# A nanobody against the helical face of a DUF6922 protein

The binder covered a mostly helical surface of a DUF6922 domain-containing protein from Puia dinghuensis, where aromatic and aliphatic side chains lay among charged ones. All structures and outcomes below were predicted by computation, and none was measured experimentally.

Target sequence: MKNTLSPKNEAKSENPNLPPRLFWEFIYEKMKWQTGYETVIERVLDRGNDHEIEELIRFYGWDKVLMVLKDRPIYLMDHCIERACKLFGINKEDTVCYKRKVERGHGWL

Starting nanobody: EVQLVESGGGVVQPGGSLRLSCVASRITFRSFTMAWYRQTPGNQRDWLATIFSSGITGYADSVKGRFTVSRDNAKNTVYLQMNSLRPEDTALYYCRDNRGDYWGQGTLVTVSS

Predicted starting complex, target first:
């Protein structure tokens, strides 16, 4: 009854190995890992360590995590944007989250 | 302090192969994410591949299927196997430590007939 693993299917685990501390305001046992992927990815990119980001990529795949980083309107702290962009080899200026911060920060200061 | 030394570059014909090495010192290599870049005369360093400590990898579209990154944690070394080389792969190749923003001097790859 436990999940059956195939050669590709470490990414098919129903739950990622991510610590409850990242999701303190949620009921951890009721987390919707598949449909809530944007929230999970945002939280780990913003609050997780390198090993937790690695687990994120194992579970969701490189392309889905990159898509969320680049194209979704998430919020990340500045140093977290820098770290994530280095990992994926993209420019922060090409991410929605960075562009939104620049637009807000360049309202007239 | 991290030191990174790239090697294995040279002159090769189109369609040929090369294997680059990057030896890292002074760091817990097995804990760190490493990346390969290249720089052409246009002064931009282009990302090629990332390898995590676990061996998980990601590649730029321009090299996917032709280049393979791997690591040997016992030797503190990352490798870039480059196959099916083309003249546009001519560049100075660098490895990078994602934490310290360190670059080596690079190793030159020239692909010409």
């Amino acid at each position: 009854m436990k999940n059956t693993l195939s050669p590709k299917n470490e990414a098919k685990s129903e739950n990622p190995n991510l610590p409850p501390r990242l999701f303190w305001e949620f009921i951890y046992e009721k987390m919707k890992w598949q449909t809530g992927y944007e929230t999970v990815i945002e939280r780990v990119l913003d609050r997780g360590n390198d090993h937790e980001i690695e687990e994120l990529i194992r579970f969701y795949g490189w392309d889905k995590v990159l898509m969320v980083l680049k194209d979704r309107p998430i919020y990340l702290m500045d140093h977290c944007i820098e770290r994530a962009c280095k990992l994926f080899g993209i420019n922060k200026e090409d991410t929605v989250c960075y562009k939104r911060k620049v637009e807000r920060g360049h309202g007239w200061l | 302090e991290v030191q990174l030394v790239e090697s294995g570059g040279g002159v090769v014909q189109p369609g040929g192969s090369l294997r680059l090495s990057c030896v890292a010192s002074r760091i817990t290599f097995r804990s760190f994410t490493m990346a390969w870049y290249r720089q052409t005369p246009g002064n931009q360093r282009d990302w090629l591949a990332t390898i995590f400590s676990s061996g998980i990898t990601g590649y730029a579209d321009s090299v996917k299927g032709r280049f393979t990154v791997s690591r040997d944690n016992a030797k503190n070394t990352v490798y870039l196997q480059m196959n099916s080389l083309r003249p546009e792969d001519t560049a100075l190749y660098y490895c990078r430590d994602n934490r310290g923003d360190y670059w080596g001097q690079g190793t030159l790859v020239t692909v010409s007939s």

Numbering is sequential along each chain and follows no antibody scheme. On the target, Ile57, Trp62, Leu87 and Phe88 formed a hydrophobic patch bordered by Asp50, Glu54, Arg58 and Lys86. The binder met it mainly with CDR2 and framework Trp47. Each round altered the template, meaning the best design so far, and every substitution was in the binder.

## The CDR1 and CDR3 flanks

Round 1 made T28P at a CDR1 threonine with no steady hold on the target. The substitution was predicted to weaken the interaction. The variant had no reliable binding pose. Contacts did not explain this, though proline may have distorted the loop.

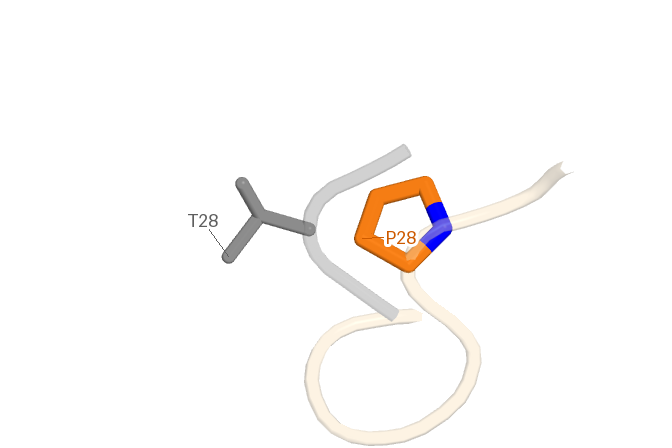
T28P, with no target residue near enough to draw; close-ups show the old side chain in gray, the new one in orange and target residues in blue. Throughout, dashed lines are the polar contacts of just the one model drawn; the description keeps to bonds found in a majority of the models.

Round 2 made R96D in CDR3, where the arginine sat near the like charge of target Lys86. The change probably impaired binding severely. No dependable pose emerged, although acid beside lysine looked favorable on paper. The arginine may have supported the loop or supplied bulk that mattered more than the repulsion.

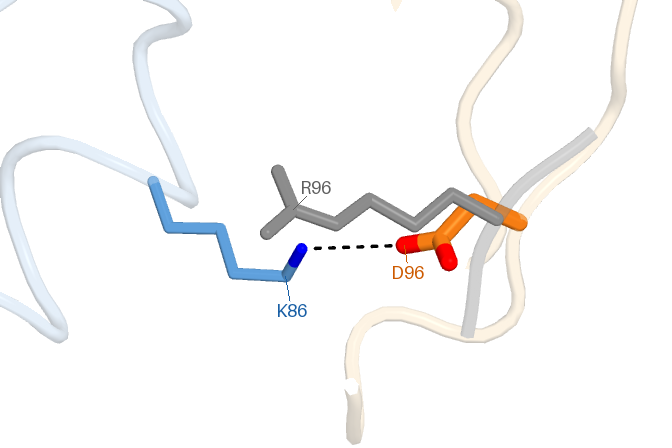
R96D beside target Lys86.

## CDR2 along Trp62 and Arg58

Round 3 made I56K/G58L. Binder Ile56 had rested against target Glu54 and Arg58, while Gly58 grazed Trp62. This variant fell far short of the template in predicted binding and could not be placed with confidence. Lysine may have been repelled by Arg58, or leucine may have crowded Trp62.

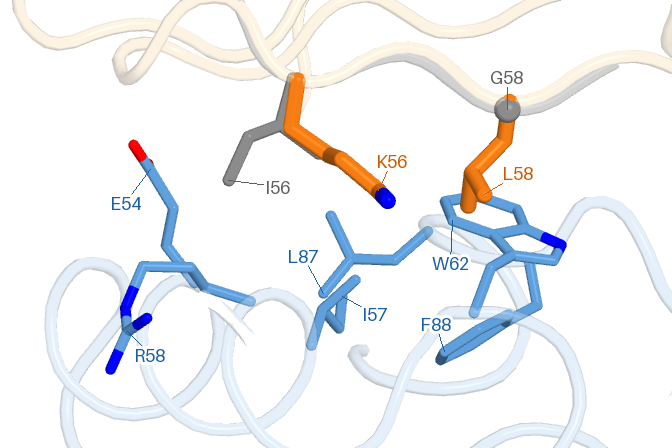
I56K/G58L laid onto the template's pose, near target Glu54, Ile57, Arg58 and Trp62.

Round 4 made T57S at a residue that only brushed target Trp62. With the template as baseline, the substitution raised predicted affinity, and it was carried forward. Serine kept the same faint contact, so the interface offered no explanation. Losing the branched side chain may have relaxed the strand.

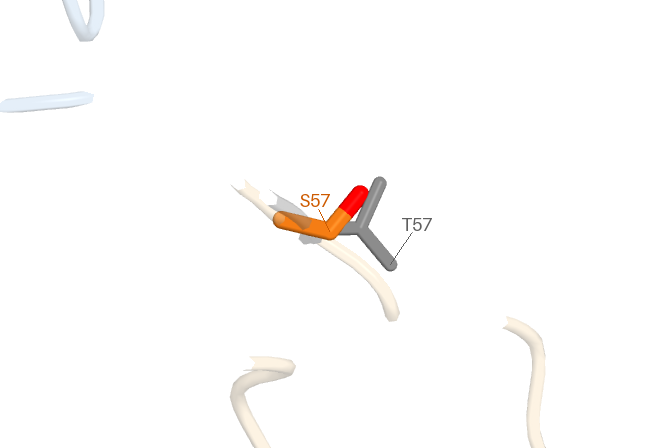
T57S, with no target residue near enough to draw.

Round 5 made T50G/S57I. Binder Thr50 had lain against target Trp62 and Leu87 and hydrogen-bonded to the Leu87 backbone, while Ser57 skimmed Trp62. The computed outcome was strongly negative for binding, with no settled pose. Glycine could offer neither threonine's hydroxyl nor its packing, a plausible cause, but isoleucine may have contributed.

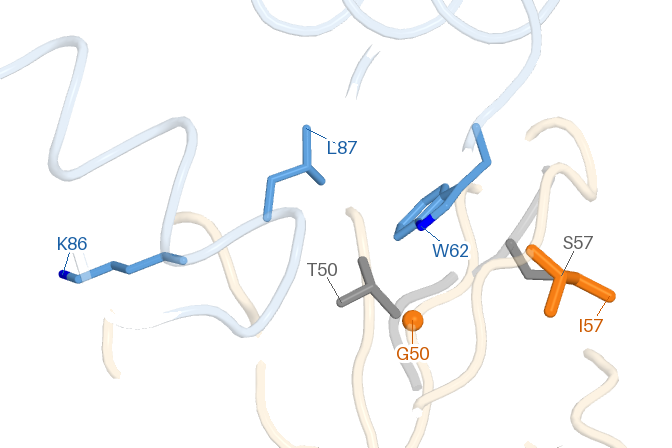
T50G/S57I with target Trp62, Lys86 and Leu87.

Round 6 made G58W/N98Y. Binder Gly58 had lightly touched target Trp62, and Asn98 in CDR3 had done the same at Lys86 and Leu87. The pair was predicted to weaken the interaction greatly, leaving no credible complex. Either large ring may have needed more room than was available.

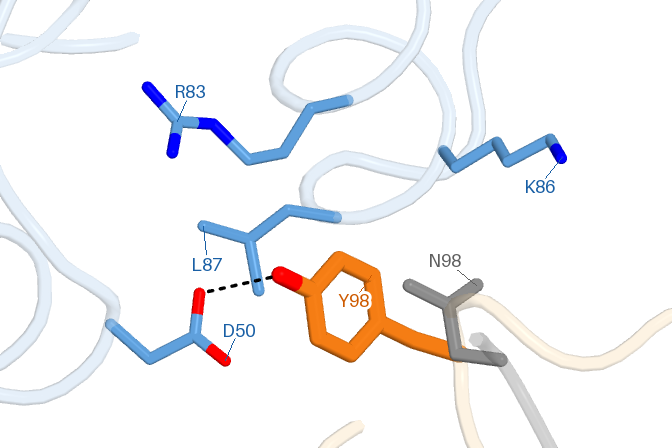
N98Y near target Asp50, Arg83, Lys86 and Leu87.

Round 7 made I56N/S57Y, replacing the isoleucine against target Glu54 and Arg58 and the serine at the edge of Trp62. It probably damaged binding badly, and the pose became uncertain. Asparagine may have packed poorly on the carbon stems of those charged residues, or tyrosine may have been too bulky.

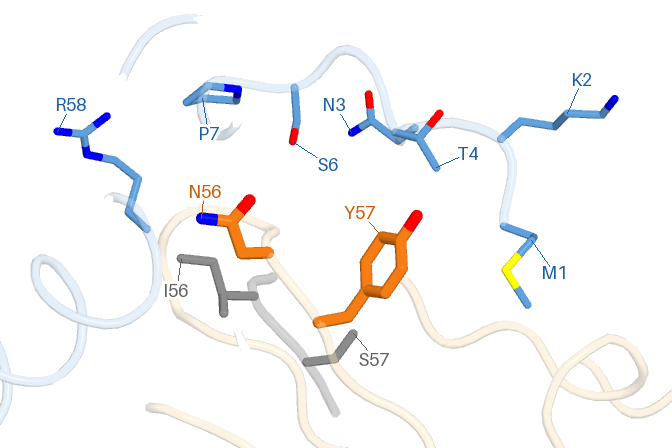
I56N/S57Y with target Arg58 and N-terminal residues including Met1, Lys2 and Asn3.

## Around Glu54, Lys86 and Leu87

Round 8 made G55K/N98D. Binder Gly55 had grazed target Glu54, and Asn98 had grazed Lys86 and Leu87. The variant performed far below the template in modelled binding. Lys55 found no lasting partner, and Asp98 lay near the like charge of target Asp50. That repulsion, or the loss of a flexible glycine in the CDR2 turn, could have been responsible.

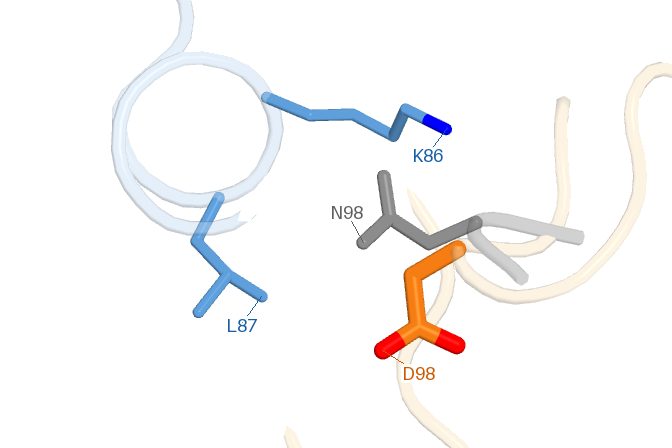
N98D beside target Lys86 and Leu87.

Round 9 made T33S/S53P. Thr33 in CDR1 had pressed on target Leu87, while Ser53 in CDR2 had marginal contact with His51 and Glu54. Relative to the template, the pair raised predicted affinity, and both substitutions were kept. Ser33 now only brushed Leu87, and Pro53 only brushed Glu54, so added contact was not the explanation. Proline may have steadied the loop, or serine may have eased the fit, but neither was tested alone.

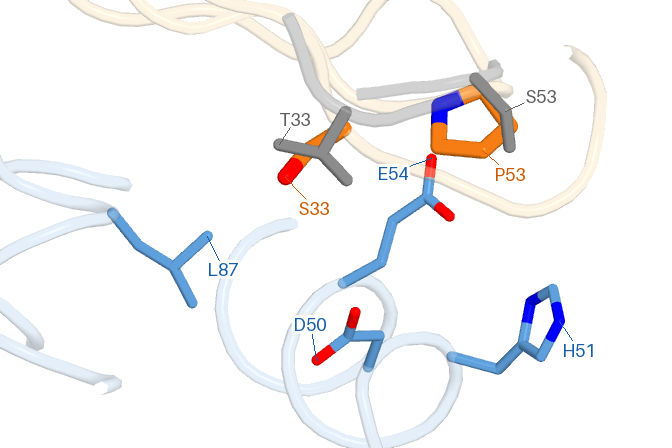
T33S/S53P with target Asp50, His51, Glu54 and Leu87.

Round 10 made F52R/P53R. Binder Phe52 had nestled against target Glu54, Ile57, Trp62 and Leu87, with Pro53 at the edge of Glu54. The computed effect on binding was sharply negative, and no trustworthy pose remained. Despite the nearby acids, placing a charge in the hydrophobic patch was probably costly, and losing the proline may have added to it.

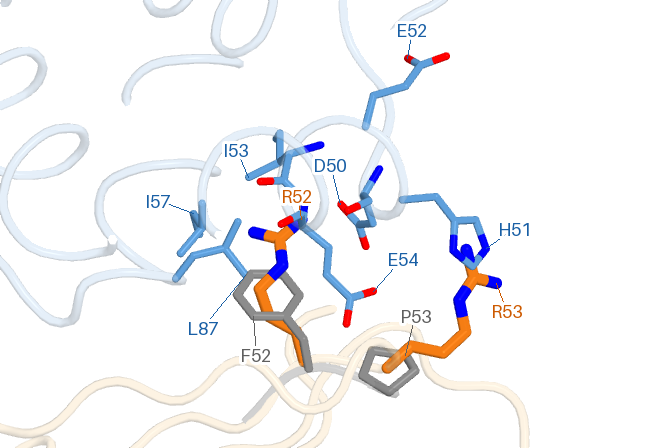
F52R/P53R laid onto the template's pose, near target Asp50, Glu54, Ile57 and Leu87.

Round 11 made N98L. In this template, binder Asn98 leaned on target Lys86 and formed a backbone hydrogen bond with it. The substitution was predicted to strengthen the interaction and joined the template. Leu98 packed against both Lys86 and Leu87, although the hydrogen bond was no longer seen. A medium-sized nonpolar side chain seemed to suit the lysine's carbon stem and the neighboring leucine, unlike the tyrosine and aspartate tried earlier alongside other changes.

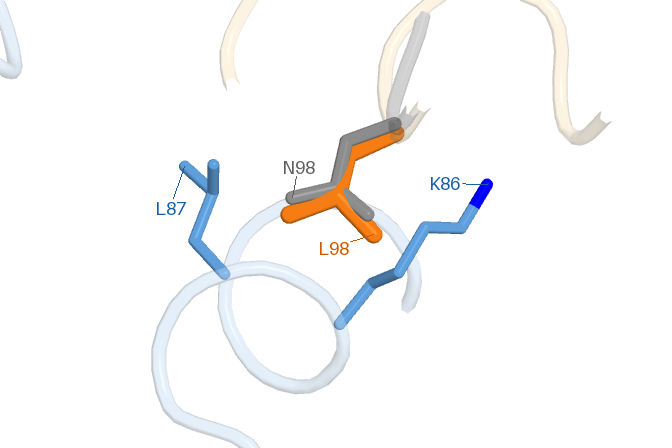
N98L with target Lys86 and Leu87.

Round 12 made T50R at the threonine that touched target Trp62 and hydrogen-bonded to the Leu87 backbone. It probably impaired binding drastically. The variant lacked a convincing pose, as had the one carrying glycine here. This suggested a tight site suited to a short hydrogen-bonding side chain.

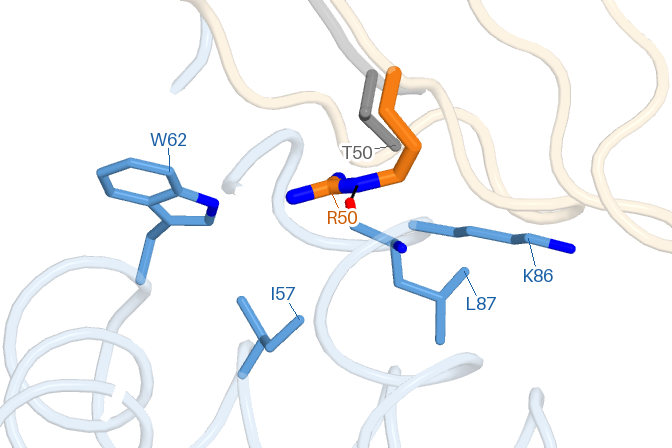
T50R among target Ile57, Trp62, Lys86 and Leu87.

## The rim by Asp50 and Glu54

Round 13 made G100D at a CDR3 position with no consistent target contact. The variant roughly matched the template in predicted binding and was not adopted. Asp100 also stayed clear of the target, which presumably made its charge unimportant.

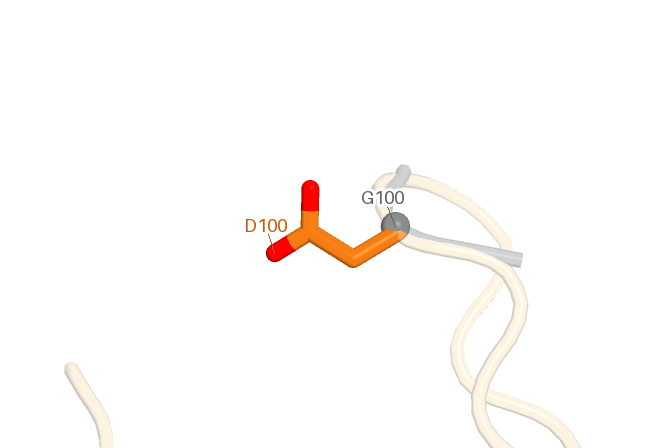
G100D, with no target residue near enough to draw.

Round 14 made F32R/R99N. Phe32 in CDR1 had no steady target contact, while Arg99 in CDR3 formed a salt bridge with target Asp50. Predicted affinity stayed near baseline, and the template was retained. Arg32 gained no partner, and Asn99 hydrogen-bonded to Asp50. Either that bond compensated or the salt bridge had been worth little.

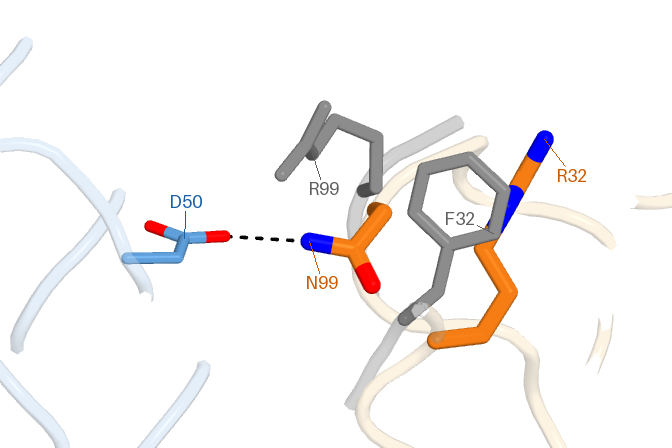
F32R/R99N with target Asp50.

Round 15 made S31T/F52L. Binder Ser31 lay off the interface, and Phe52 now sat against target Glu54, Ile57 and Leu87. The computed outcome was essentially flat for binding, so neither change was kept. Thr31 remained out of contact, while Leu52 held Glu54 and Leu87 but no longer packed against Ile57. Hydrophobic character seemed to matter more here than the ring itself.

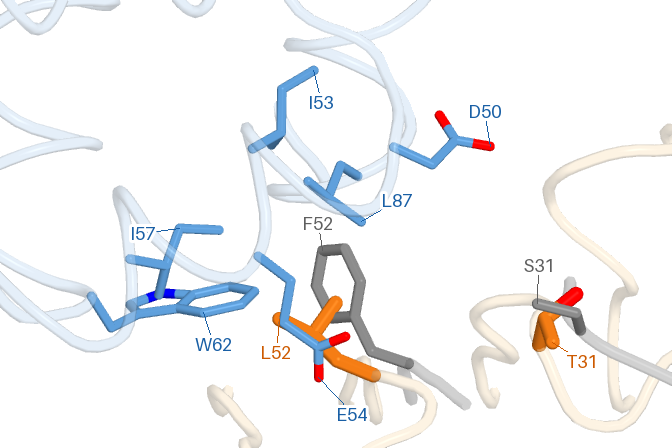
S31T/F52L near target Glu54, Ile57, Trp62 and Leu87.

Round 16 made P53G/S54D. Binder Pro53 had skimmed target Glu54, to which Ser54 made both side-chain and backbone hydrogen bonds. The pair was predicted to weaken the interaction and was dropped. Gly53 still skimmed Glu54. Asp54 kept the backbone bond and packed against the glutamate, but traded the side-chain bond for a like-charge encounter. Elsewhere, binder Ile56 gained contact with Glu54, and Arg99 lost its salt bridge to Asp50. Repulsion was a likely cause, perhaps compounded by a looser loop.

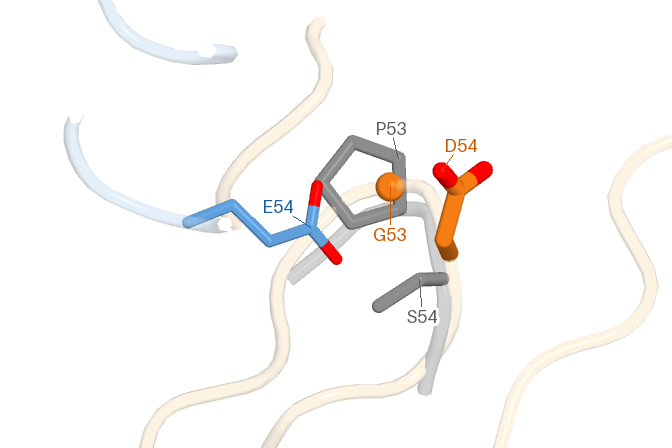
P53G/S54D beside target Glu54.

Round 17 made R99N alone, replacing the arginine paired with target Asp50. It probably made little difference to binding, and the template stood. This time Asn99 scarcely reached Asp50, suggesting that the salt bridge contributed little, perhaps because water competes well at an interface rim.

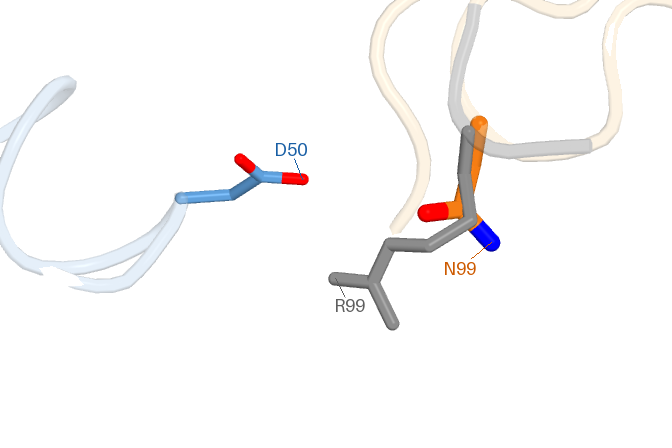
R99N beside target Asp50.

## The interface as a whole

The best design came from round 11 and carried T33S, S53P, T57S and N98L. Its predicted binding was far better than that of the starting nanobody, and its interface was modelled with confidence.

Final nanobody: EVQLVESGGGVVQPGGSLRLSCVASRITFRSFSMAWYRQTPGNQRDWLATIFPSGISGYADSVKGRFTVSRDNAKNTVYLQMNSLRPEDTALYYCRDLRGDYWGQGTLVTVSS

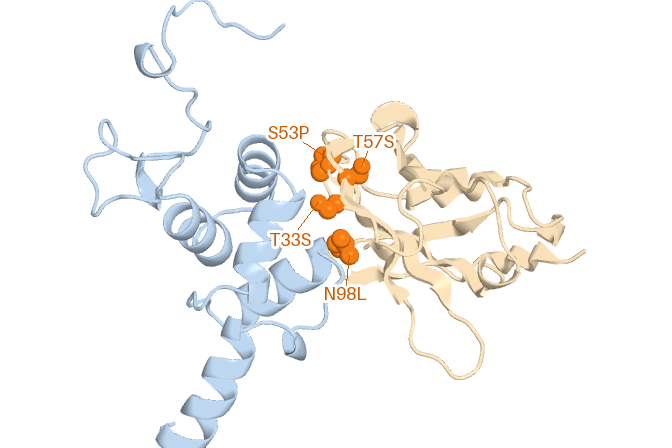
The final complex, with the target in pale blue, the binder in pale orange and side chains that differ from the start as orange spheres.

The predictions favored close nonpolar coverage of the target's hydrophobic patch. Binder Trp47, never varied, covered target Trp62, Phe88 and Gly89. Position 52 suited phenylalanine or leucine against Leu87, and position 98 suited leucine against Lys86 and Leu87. Ile56, resting on Arg58, appeared worth keeping, although it was only changed in pairs.

Among polar contacts, they favored small hydroxyl side chains: binder Thr50 for the target's Leu87 backbone and Ser54 for Glu54. They also favored keeping Arg96 despite its proximity to Lys86, serine at 57, and Ser33 together with Pro53. Binder positions 31, 32, 99 and 100 tolerated the changes tried.

The predictions argued against proline at binder position 28, aspartate at 96 and arginine at 50. With less certainty, because the substitutions were paired, they also disfavored glycine at 50, arginine at 52 and 53, lysine at 55, bulk at 57 or 58, and acids at 54 or 98 near the target's own acids. Overall, they rewarded fit and hydrophobic packing more than attempts at charge pairing.